Tuning a nanobody against a Nitrospira VapC toxin

The nanobody covers a mostly helical surface on a VapC family toxin from a type II toxin-antitoxin system of Nitrospira. One helical stretch offers a lysine and an arginine, another presents a tryptophan, a glycine and a cysteine along with two glutamates, and two aspartates lie nearby. All structures and binding changes described here come from computer prediction, not from laboratory measurement.

The target sequence is: MTGLDTKVLVRYLVQDAPAKSKAATQLIEKQCSQENPGFLNHLVLCETLWILEGCYRQTKETLVKTIEHVLRVAQLRVEDPQLVWQALDDYRKSRADFADHLLSRMNGGHDCTTTVTFDRDAGKSPGFSLLQ

The starting nanobody sequence is: QVKLEESGGGLVQAGRSLRLSCAASEHLSSLLAMGWFRQAPGKERESVAVIIIVLDEISYADSVKGRFTISRDNAKKTLYLQMNSLKPEDTAVYYCAAISRSSGSKWSWGQGTQVTVSS

Co-folded model of the target and the binder:
Amino acid sequence: MTGLDTKVLVRYLVQDAPAKSKAATQLIEKQCSQENPGFLNHLVLCETLWILEGCYRQTKETLVKTIEHVLRVAQLRVEDPQLVWQALDDYRKSRADFADHLLSRMNGGHDCTTTVTFDRDAGKSPGFSLLQ
Amino acid sequence: QVKLEESGGGLVQAGRSLRLSCAASEHLSSLLAMGWFRQAPGKERESVAVIIIVLDEISYADSVKGRFTISRDNAKKTLYLQMNSLKPEDTAVYYCAAISRSSGSKWSWGQGTQVTVSS
Repeated sequence: MTGLDTKVLVRYLVQDAPAKSKAATQLIEKQCSQENPGFLNHLVLCETLWILEGCYRQTKETLVKTIEHVLRVAQLRVEDPQLVWQALDDYRKSRADFADHLLSRMNGGHDCTTTVTFDRDAGKSPGFSLLQ
Repeated sequence: QVKLEESGGGLVQAGRSLRLSCAASEHLSSLLAMGWFRQAPGKERESVAVIIIVLDEISYADSVKGRFTISRDNAKKTLYLQMNSLKPEDTAVYYCAAISRSSGSKWSWGQGTQVTVSS
């Protein structure tokens, strides 16, 4: 099982650097498989979405579709995919970032009854409490 | 949250050069992206030059390609913008900005530095 960093995933998704995007595609589509997948942890997912939104100006709708695609690709394995699906559903309903919702779901998996935040958008979502 | 402080702005004649600096409160390698943006009076803020640090990629606005160069000095925690062949159209407030892991997808902004290009 091969760990993939943020750069490899972004090159694969965006296809904006001909040589590096081709290399990322060959790695994921030809060298990775369901039996020997590329691994994506939660940090890489969050960094990828931040870059896609902040630098590539992708819409929330596109970001949601991107996460769904990554979760469904047989050649890729996502860290704790149940938490990622839950965070994705939260993200659809919220103005807060995907990473906020993933944080809350991860904390809930460790028996946290709430996640305390200064972020007013996150604080409006279930699972958060706003600290004023 | 990363703190950003711009310097190096001023009044300059068209055709001349100016270098902007941006001091960051944290190591540049810990940031996802940094960049220079500008806002002219009555216009929306626009990107000028962006480095996506995690990708090792630089992009420029078409209006500045070949004239402006973004660079960084990691030891000094400083981002630079070298502006050559300045035009009156480059007159704006220039902002340094960064995306950190703590800011999510949102840019953190400096206070800006004025650049005025006289014809």

Residues are numbered sequentially along each chain, without an antibody numbering scheme. All three binding loops, CDR1, CDR2 and CDR3, meet the target in the starting model. Each variant is made from the best design so far, called the parent, and compared with it.

The first change is Ile52Glu in CDR2, where the isoleucine rests against the target's Cys55 and Tyr56. With this change, the binder is predicted to end up binding worse, so the parent stays. The variant cannot be placed reliably on the target, which leaves its contacts unknown. A likely reason is that a carboxylate gives up favorable contact with water to sit among these uncharged side chains.

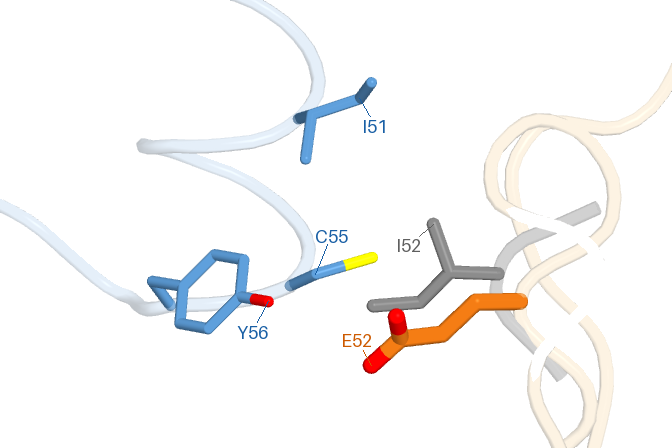
Ile52Glu is shown with the old side chain in gray, the new one in orange, and target residues Ile51, Cys55 and Tyr56 in blue. In every panel, a dashed line is a polar contact in that particular model; the discussion ignores those that don't recur across predictions.

The next variant combines Glu57Ser in CDR2 with Ser102Glu and Ser103Thr in CDR3. Glu57 forms a salt bridge with the target's Arg11, while neither serine has a lasting target contact. In the prediction, the trio seems to help binding, and all three changes carry forward. Ser57 only grazes Arg11, and Glu102 and Thr103 find no steady partner, though the binder's Trp107 now lies against target Gly54. That added packing may contribute, but no single change can take the credit.

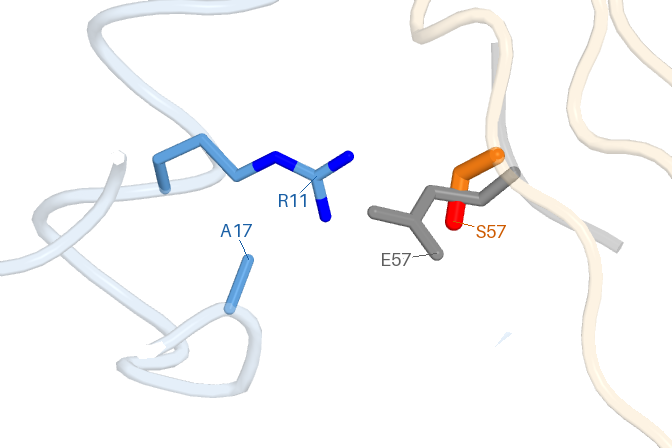
Glu57Ser is shown with target Arg11 and Ala17.

Ile52Leu comes together with Ile99Val and Arg101Ile in CDR3. In the parent, Ile52 touches target Ile51, Cys55 and Tyr56, Ile99 covers target Gly54, and Arg101 pairs with target Glu47 while leaning on Trp50. This variant's predicted affinity is far lower than the parent's, and it is dropped. No dependable bound arrangement emerges. Isoleucine cannot keep the salt bridge at 101, a plausible cost, although the two reshaped hydrophobic side chains could also matter.

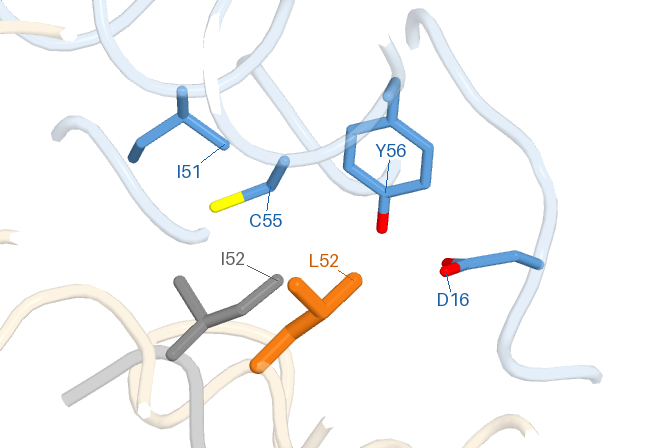
Ile52Leu is shown with target Asp16, Ile51, Cys55 and Tyr56.

Leu32Pro and Ala33Leu in CDR1 are tried with Leu55Val in CDR2. On the target, Leu32 contacts Glu47 and Trp50, Ala33 brushes Cys55, and Leu55 nestles against Lys7, Val10 and Arg11. The variant is modelled to bind much less tightly than the parent, which is kept. Its position on the target is uncertain. Proline might distort the loop, leucine might crowd the alanine's space, or valine might fall short of the helix, and these effects cannot be separated.

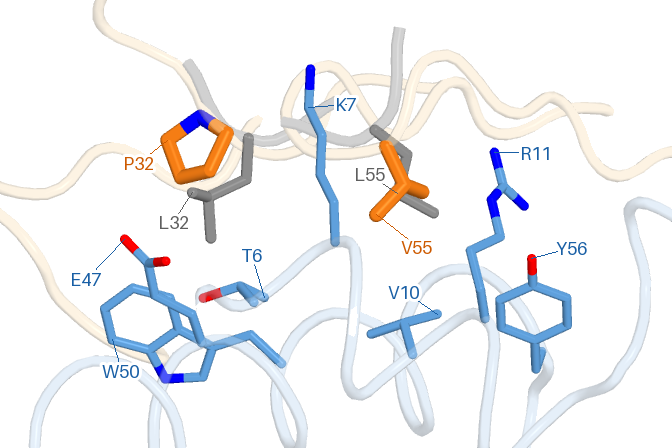
Leu55Val and Leu32Pro are shown with target residues including Lys7, Val10, Arg11, Glu47 and Trp50.

Gly104Val adds a side chain in CDR3, where the glycine only skims the target's Trp50 and Asp97. The change is expected to weaken the complex greatly and is not kept. There is no trustworthy structure to explain why. Valine branches close to the backbone and may be poorly suited to a loop shape that glycine allows.

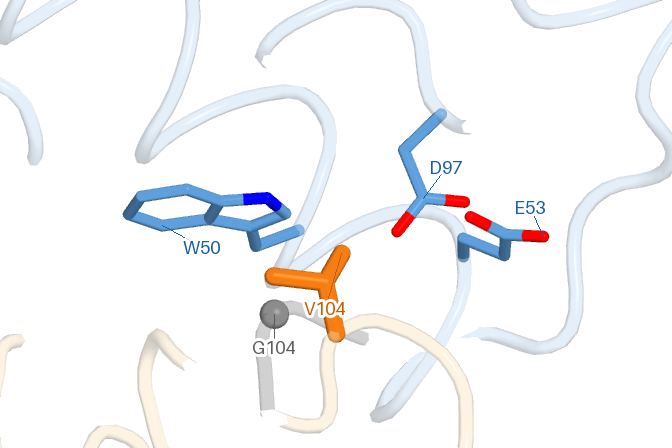
Gly104Val is shown with target Trp50, Glu53 and Asp97.

Gly104Leu replaces the same glycine beside target Trp50 and Asp97. As for this change, the binder ends up with far worse predicted binding, and glycine stays. Again the complex is not modelled with confidence. Leucine branches farther out than valine, so the shared problem may be a bulky, purely nonpolar group next to an aspartate.

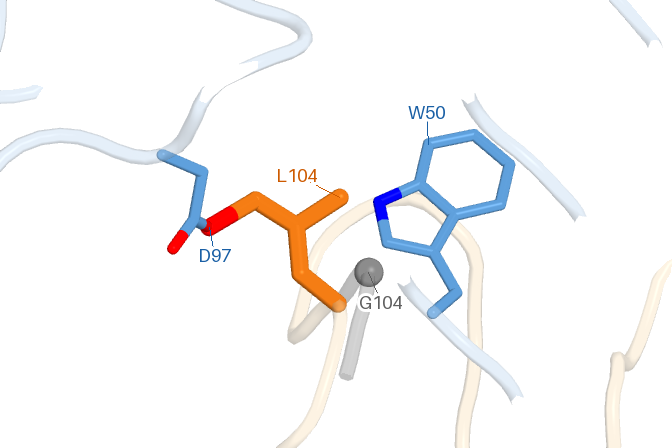
Gly104Leu is shown with target Trp50 and Asp97.

Gly104Arg puts a long, charged side chain in place of that glycine and its faint contacts with target Trp50 and Asp97. By the computation, it seems to help binding, and it joins the parent. Arg104 lies against both residues and forms salt bridges with target Asp97 and Asp100, although the binder's Trp107 loses its packing against target Gly54. Size alone therefore does not explain the valine and leucine results. The site appears to suit a flexible chain that can pass the tryptophan and bring a positive charge to the aspartates.

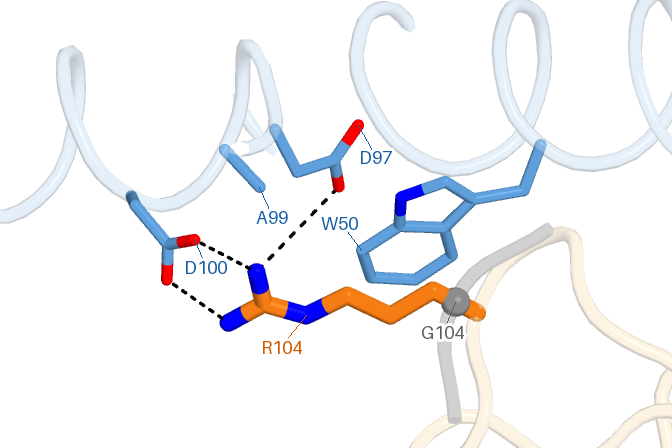
Gly104Arg is shown with target Trp50, Asp97, Ala99 and Asp100.

Asp56Tyr alters a CDR2 residue that, in this parent, forms a salt bridge with target Lys7. The variant's computed affinity is lower than the parent's, so aspartate remains. Tyrosine still touches Lys7, but contact with a neutral ring probably does not repay the lost charge pair.

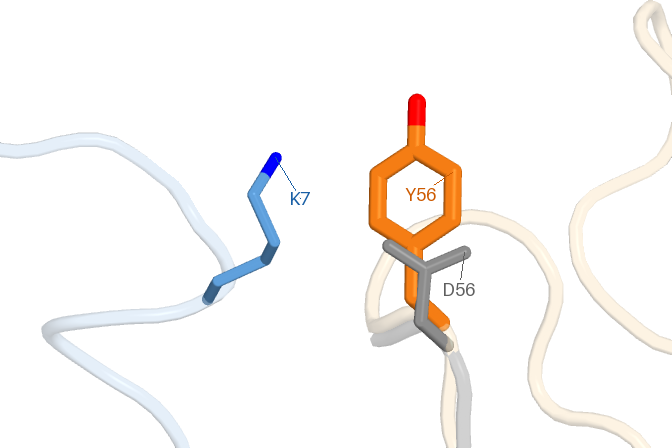
Asp56Tyr is shown with target Lys7.

Leu55Glu changes the neighboring leucine, which sits against target Lys7, Val10 and Tyr56 and makes a backbone hydrogen bond with Arg11. This variant is predicted to bind less tightly than the parent and is set aside. Glutamate keeps the hydrogen bond and the Lys7 and Val10 contacts, and adds a salt bridge with Arg11. However, it leaves Tyr56 and approaches the target's negatively charged Asp16, while the binder's Val54 loses contact with target Thr6. Repulsion and poorer packing likely outweigh the new charge pair.

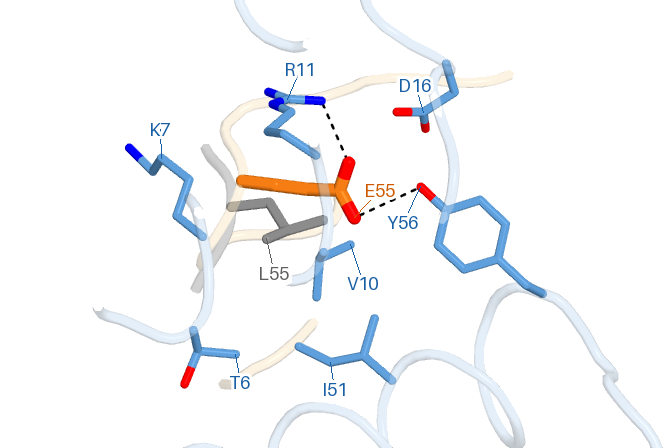
Leu55Glu is shown with target residues including Lys7, Val10, Arg11, Asp16 and Tyr56.

Leu55Ile, Asp56Gly and Arg104Tyr are made together. Leu55 meets target Lys7, Val10 and Tyr56, Asp56 pairs with target Lys7, and Arg104 reaches along target Trp50 to Asp97 and Asp100. The combination is expected to weaken the complex severely, and the parent stands. No reliable binding geometry is found. Removing the charged partners in two loops at once is a plausible cause, though each change's share is unknown.

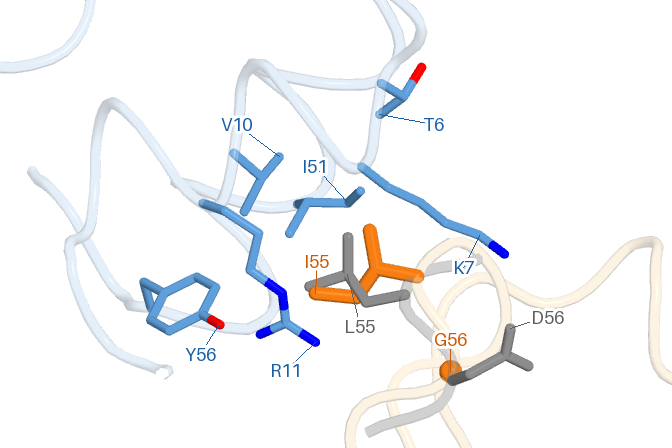
Leu55Ile and Asp56Gly are shown with target residues including Lys7, Val10, Arg11 and Tyr56.

Ile99Met changes the CDR3 residue lying over target Gly54. With methionine here, the binder ends up binding better in the prediction, and this variant becomes the parent. Met99 keeps the Gly54 contact and also reaches target Cys55. Glycine leaves a shallow spot on a helix, and a longer, unbranched side chain can probably follow that surface more closely.

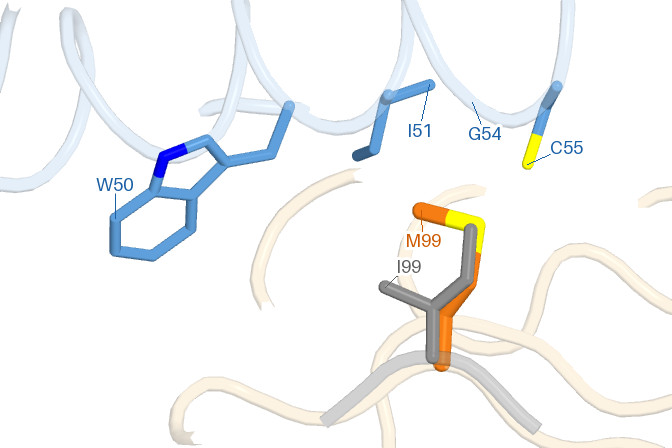
Ile99Met is shown with target Trp50, Ile51, Gly54 and Cys55.

Ser105Gly changes a CDR3 serine that touches target Trp50 and Glu53 and hydrogen bonds to the latter. As modelled, it seems to hurt binding, so serine is retained. Glycine makes only a glancing contact with Trp50. The binder's Arg104 gains a backbone hydrogen bond with Trp50 but loses its salt bridge to target Asp97. The serine may thus both hold Glu53 and help position its neighbor.

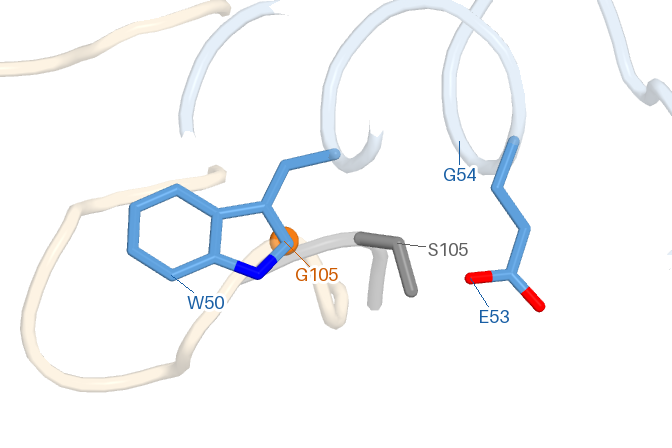
Ser105Gly is shown with target Trp50, Glu53 and Gly54.

Leu32Arg replaces the CDR1 leucine that rests on target Trp50. Predicted affinity for this variant is lower than for the parent, and leucine stays. Arg32 pairs with target Glu47 and touches Ile51, but its Trp50 contact is gone, and the binder's Val54 comes away from target Thr6. Since the binder's Arg101 already engages Glu47, a second positive partner may add too little to cover the lost packing.

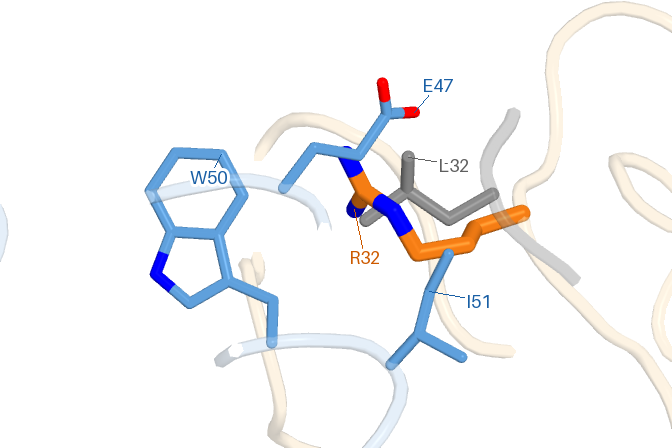
Leu32Arg is shown with target Glu47, Trp50 and Ile51.

Val54Ile and Ile58Glu in CDR2 are combined with Met99Val. Val54 contacts target Thr6 and Ile51, Ile58 has no consistent target partner, and Met99 spans target Gly54 and Cys55. The variant is computed to bind far less tightly than the parent and is discarded. Ile54 keeps the same partners and Glu58 has none, while Val99 no longer holds any steady contact. Shortening residue 99 is the most visible suspect, but the other changes may contribute.

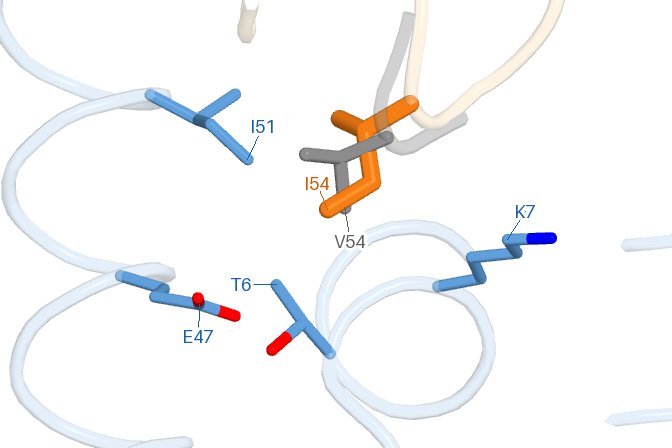
Val54Ile is shown with target Thr6, Lys7, Glu47 and Ile51.

Ser105Lys returns to the serine that touches target Trp50 and hydrogen bonds to Glu53. The change is expected to leave the complex about as strong as before, and the parent is kept. Lysine lies against both residues and forms salt bridges with target Glu53 and Asp97. These may merely offset the lost hydrogen bond and the cost of ordering a long side chain, especially as the binder's Arg104 already pairs with Asp97.

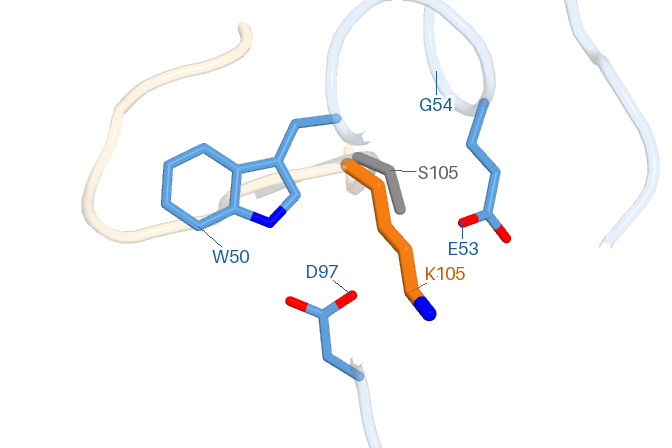
Ser105Lys is shown with target Trp50, Glu53, Gly54 and Asp97.

Leu32Phe, Ser57Thr and Ser105Ile place a change in each loop. Leu32 leans on target Trp50, Ser57 lightly touches target Arg11, and Ser105 meets target Trp50 and Glu53. As for this set, the binder is predicted to end up binding far worse, and none of it carries forward. The variant has no dependable placement on the target. Crowding around Trp50 or loss of the hydroxyl at 105 could be responsible.

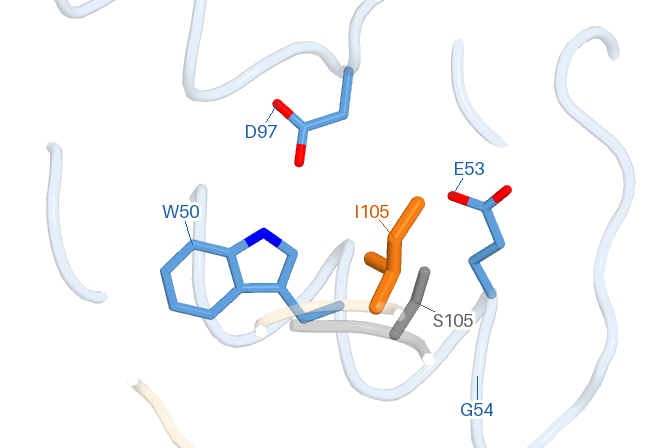
Ser105Ile is shown with target Trp50, Glu53, Gly54 and Asp97.

Arg101Lys swaps the CDR3 arginine that pairs with target Glu47 and lies against Trp50. In the prediction it seems neutral for binding, so arginine remains. Lysine preserves the salt bridge without the Trp50 contact, suggesting that positive charge matters more here than arginine's particular shape.

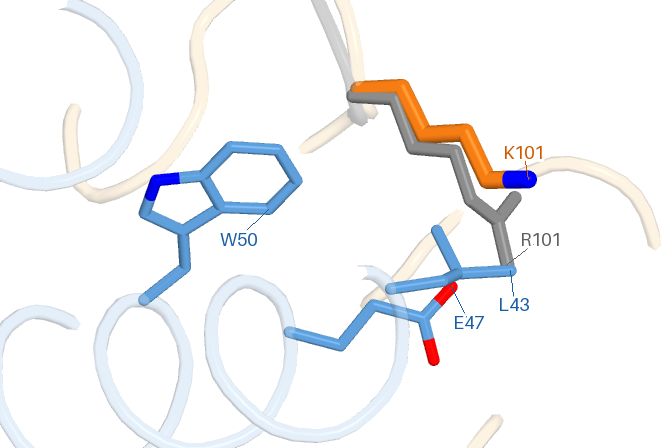
Arg101Lys is shown with target Leu43, Glu47 and Trp50.

Ser105Val changes, on its own, the serine that contacts target Trp50 and hydrogen bonds to Glu53. This variant's modelled affinity is far lower than the parent's, and it is not adopted. Valine still touches both residues, but its side chain cannot hydrogen bond. Pressing a nonpolar, branched group against the glutamate may cost more than leaving a gap with glycine, whereas serine and lysine both give that charge a partner.

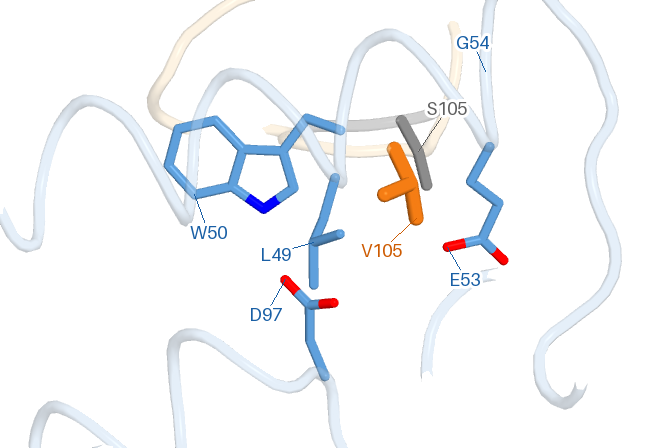
Ser105Val is shown with target Leu49, Trp50, Glu53, Gly54 and Asp97.

The best design overall carries Glu57Ser, Ile99Met, Ser102Glu, Ser103Thr and Gly104Arg. It is predicted to bind far better than the starting nanobody, and its interface is modelled with confidence.

Its sequence is: QVKLEESGGGLVQAGRSLRLSCAASEHLSSLLAMGWFRQAPGKERESVAVIIIVLDSISYADSVKGRFTISRDNAKKTLYLQMNSLKPEDTAVYYCAAMSRETRSKWSWGQGTQVTVSS

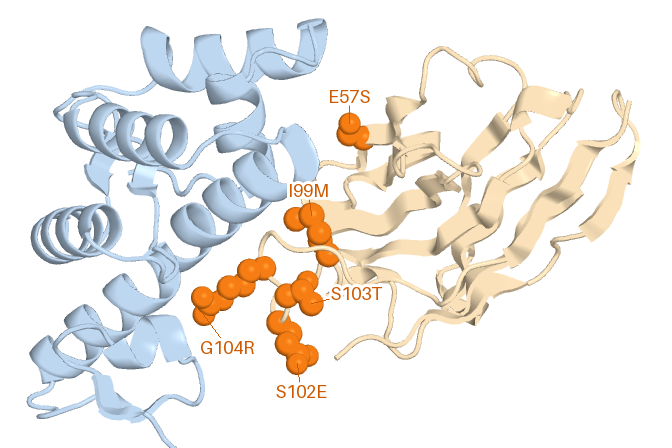
The whole final complex is shown with the target in pale blue, the binder in pale orange, and the side chains that differ from the start as orange spheres.

Against this target, the predictions favor a CDR3 that gives the acidic residues around the target's Trp50 polar partners. That means arginine at binder position 104 for Asp97 and Asp100, arginine or lysine at 101 for Glu47, and serine or lysine at 105 for Glu53. In CDR2, they favor keeping Asp56 opposite target Lys7. Ser57, Glu102 and Thr103 are supported only as a group.

The rest of the interface favors nonpolar side chains. The binder's Leu32 sits on target Trp50, Ile52 on target Cys55 and Tyr56, Val54 on target Thr6 and Ile51, and Leu55 on target Lys7, Val10 and Tyr56. A flexible methionine at 99 covers target Gly54 and Cys55, while the binder's Trp107 hydrogen bonds to the backbone of that glycine. The predictions argue against branched nonpolar residues at 104 and 105, glycine at 105, glutamate at 52 or 55, and arginine at 32. They also caution against trading established hydrophobic packing for a new salt bridge.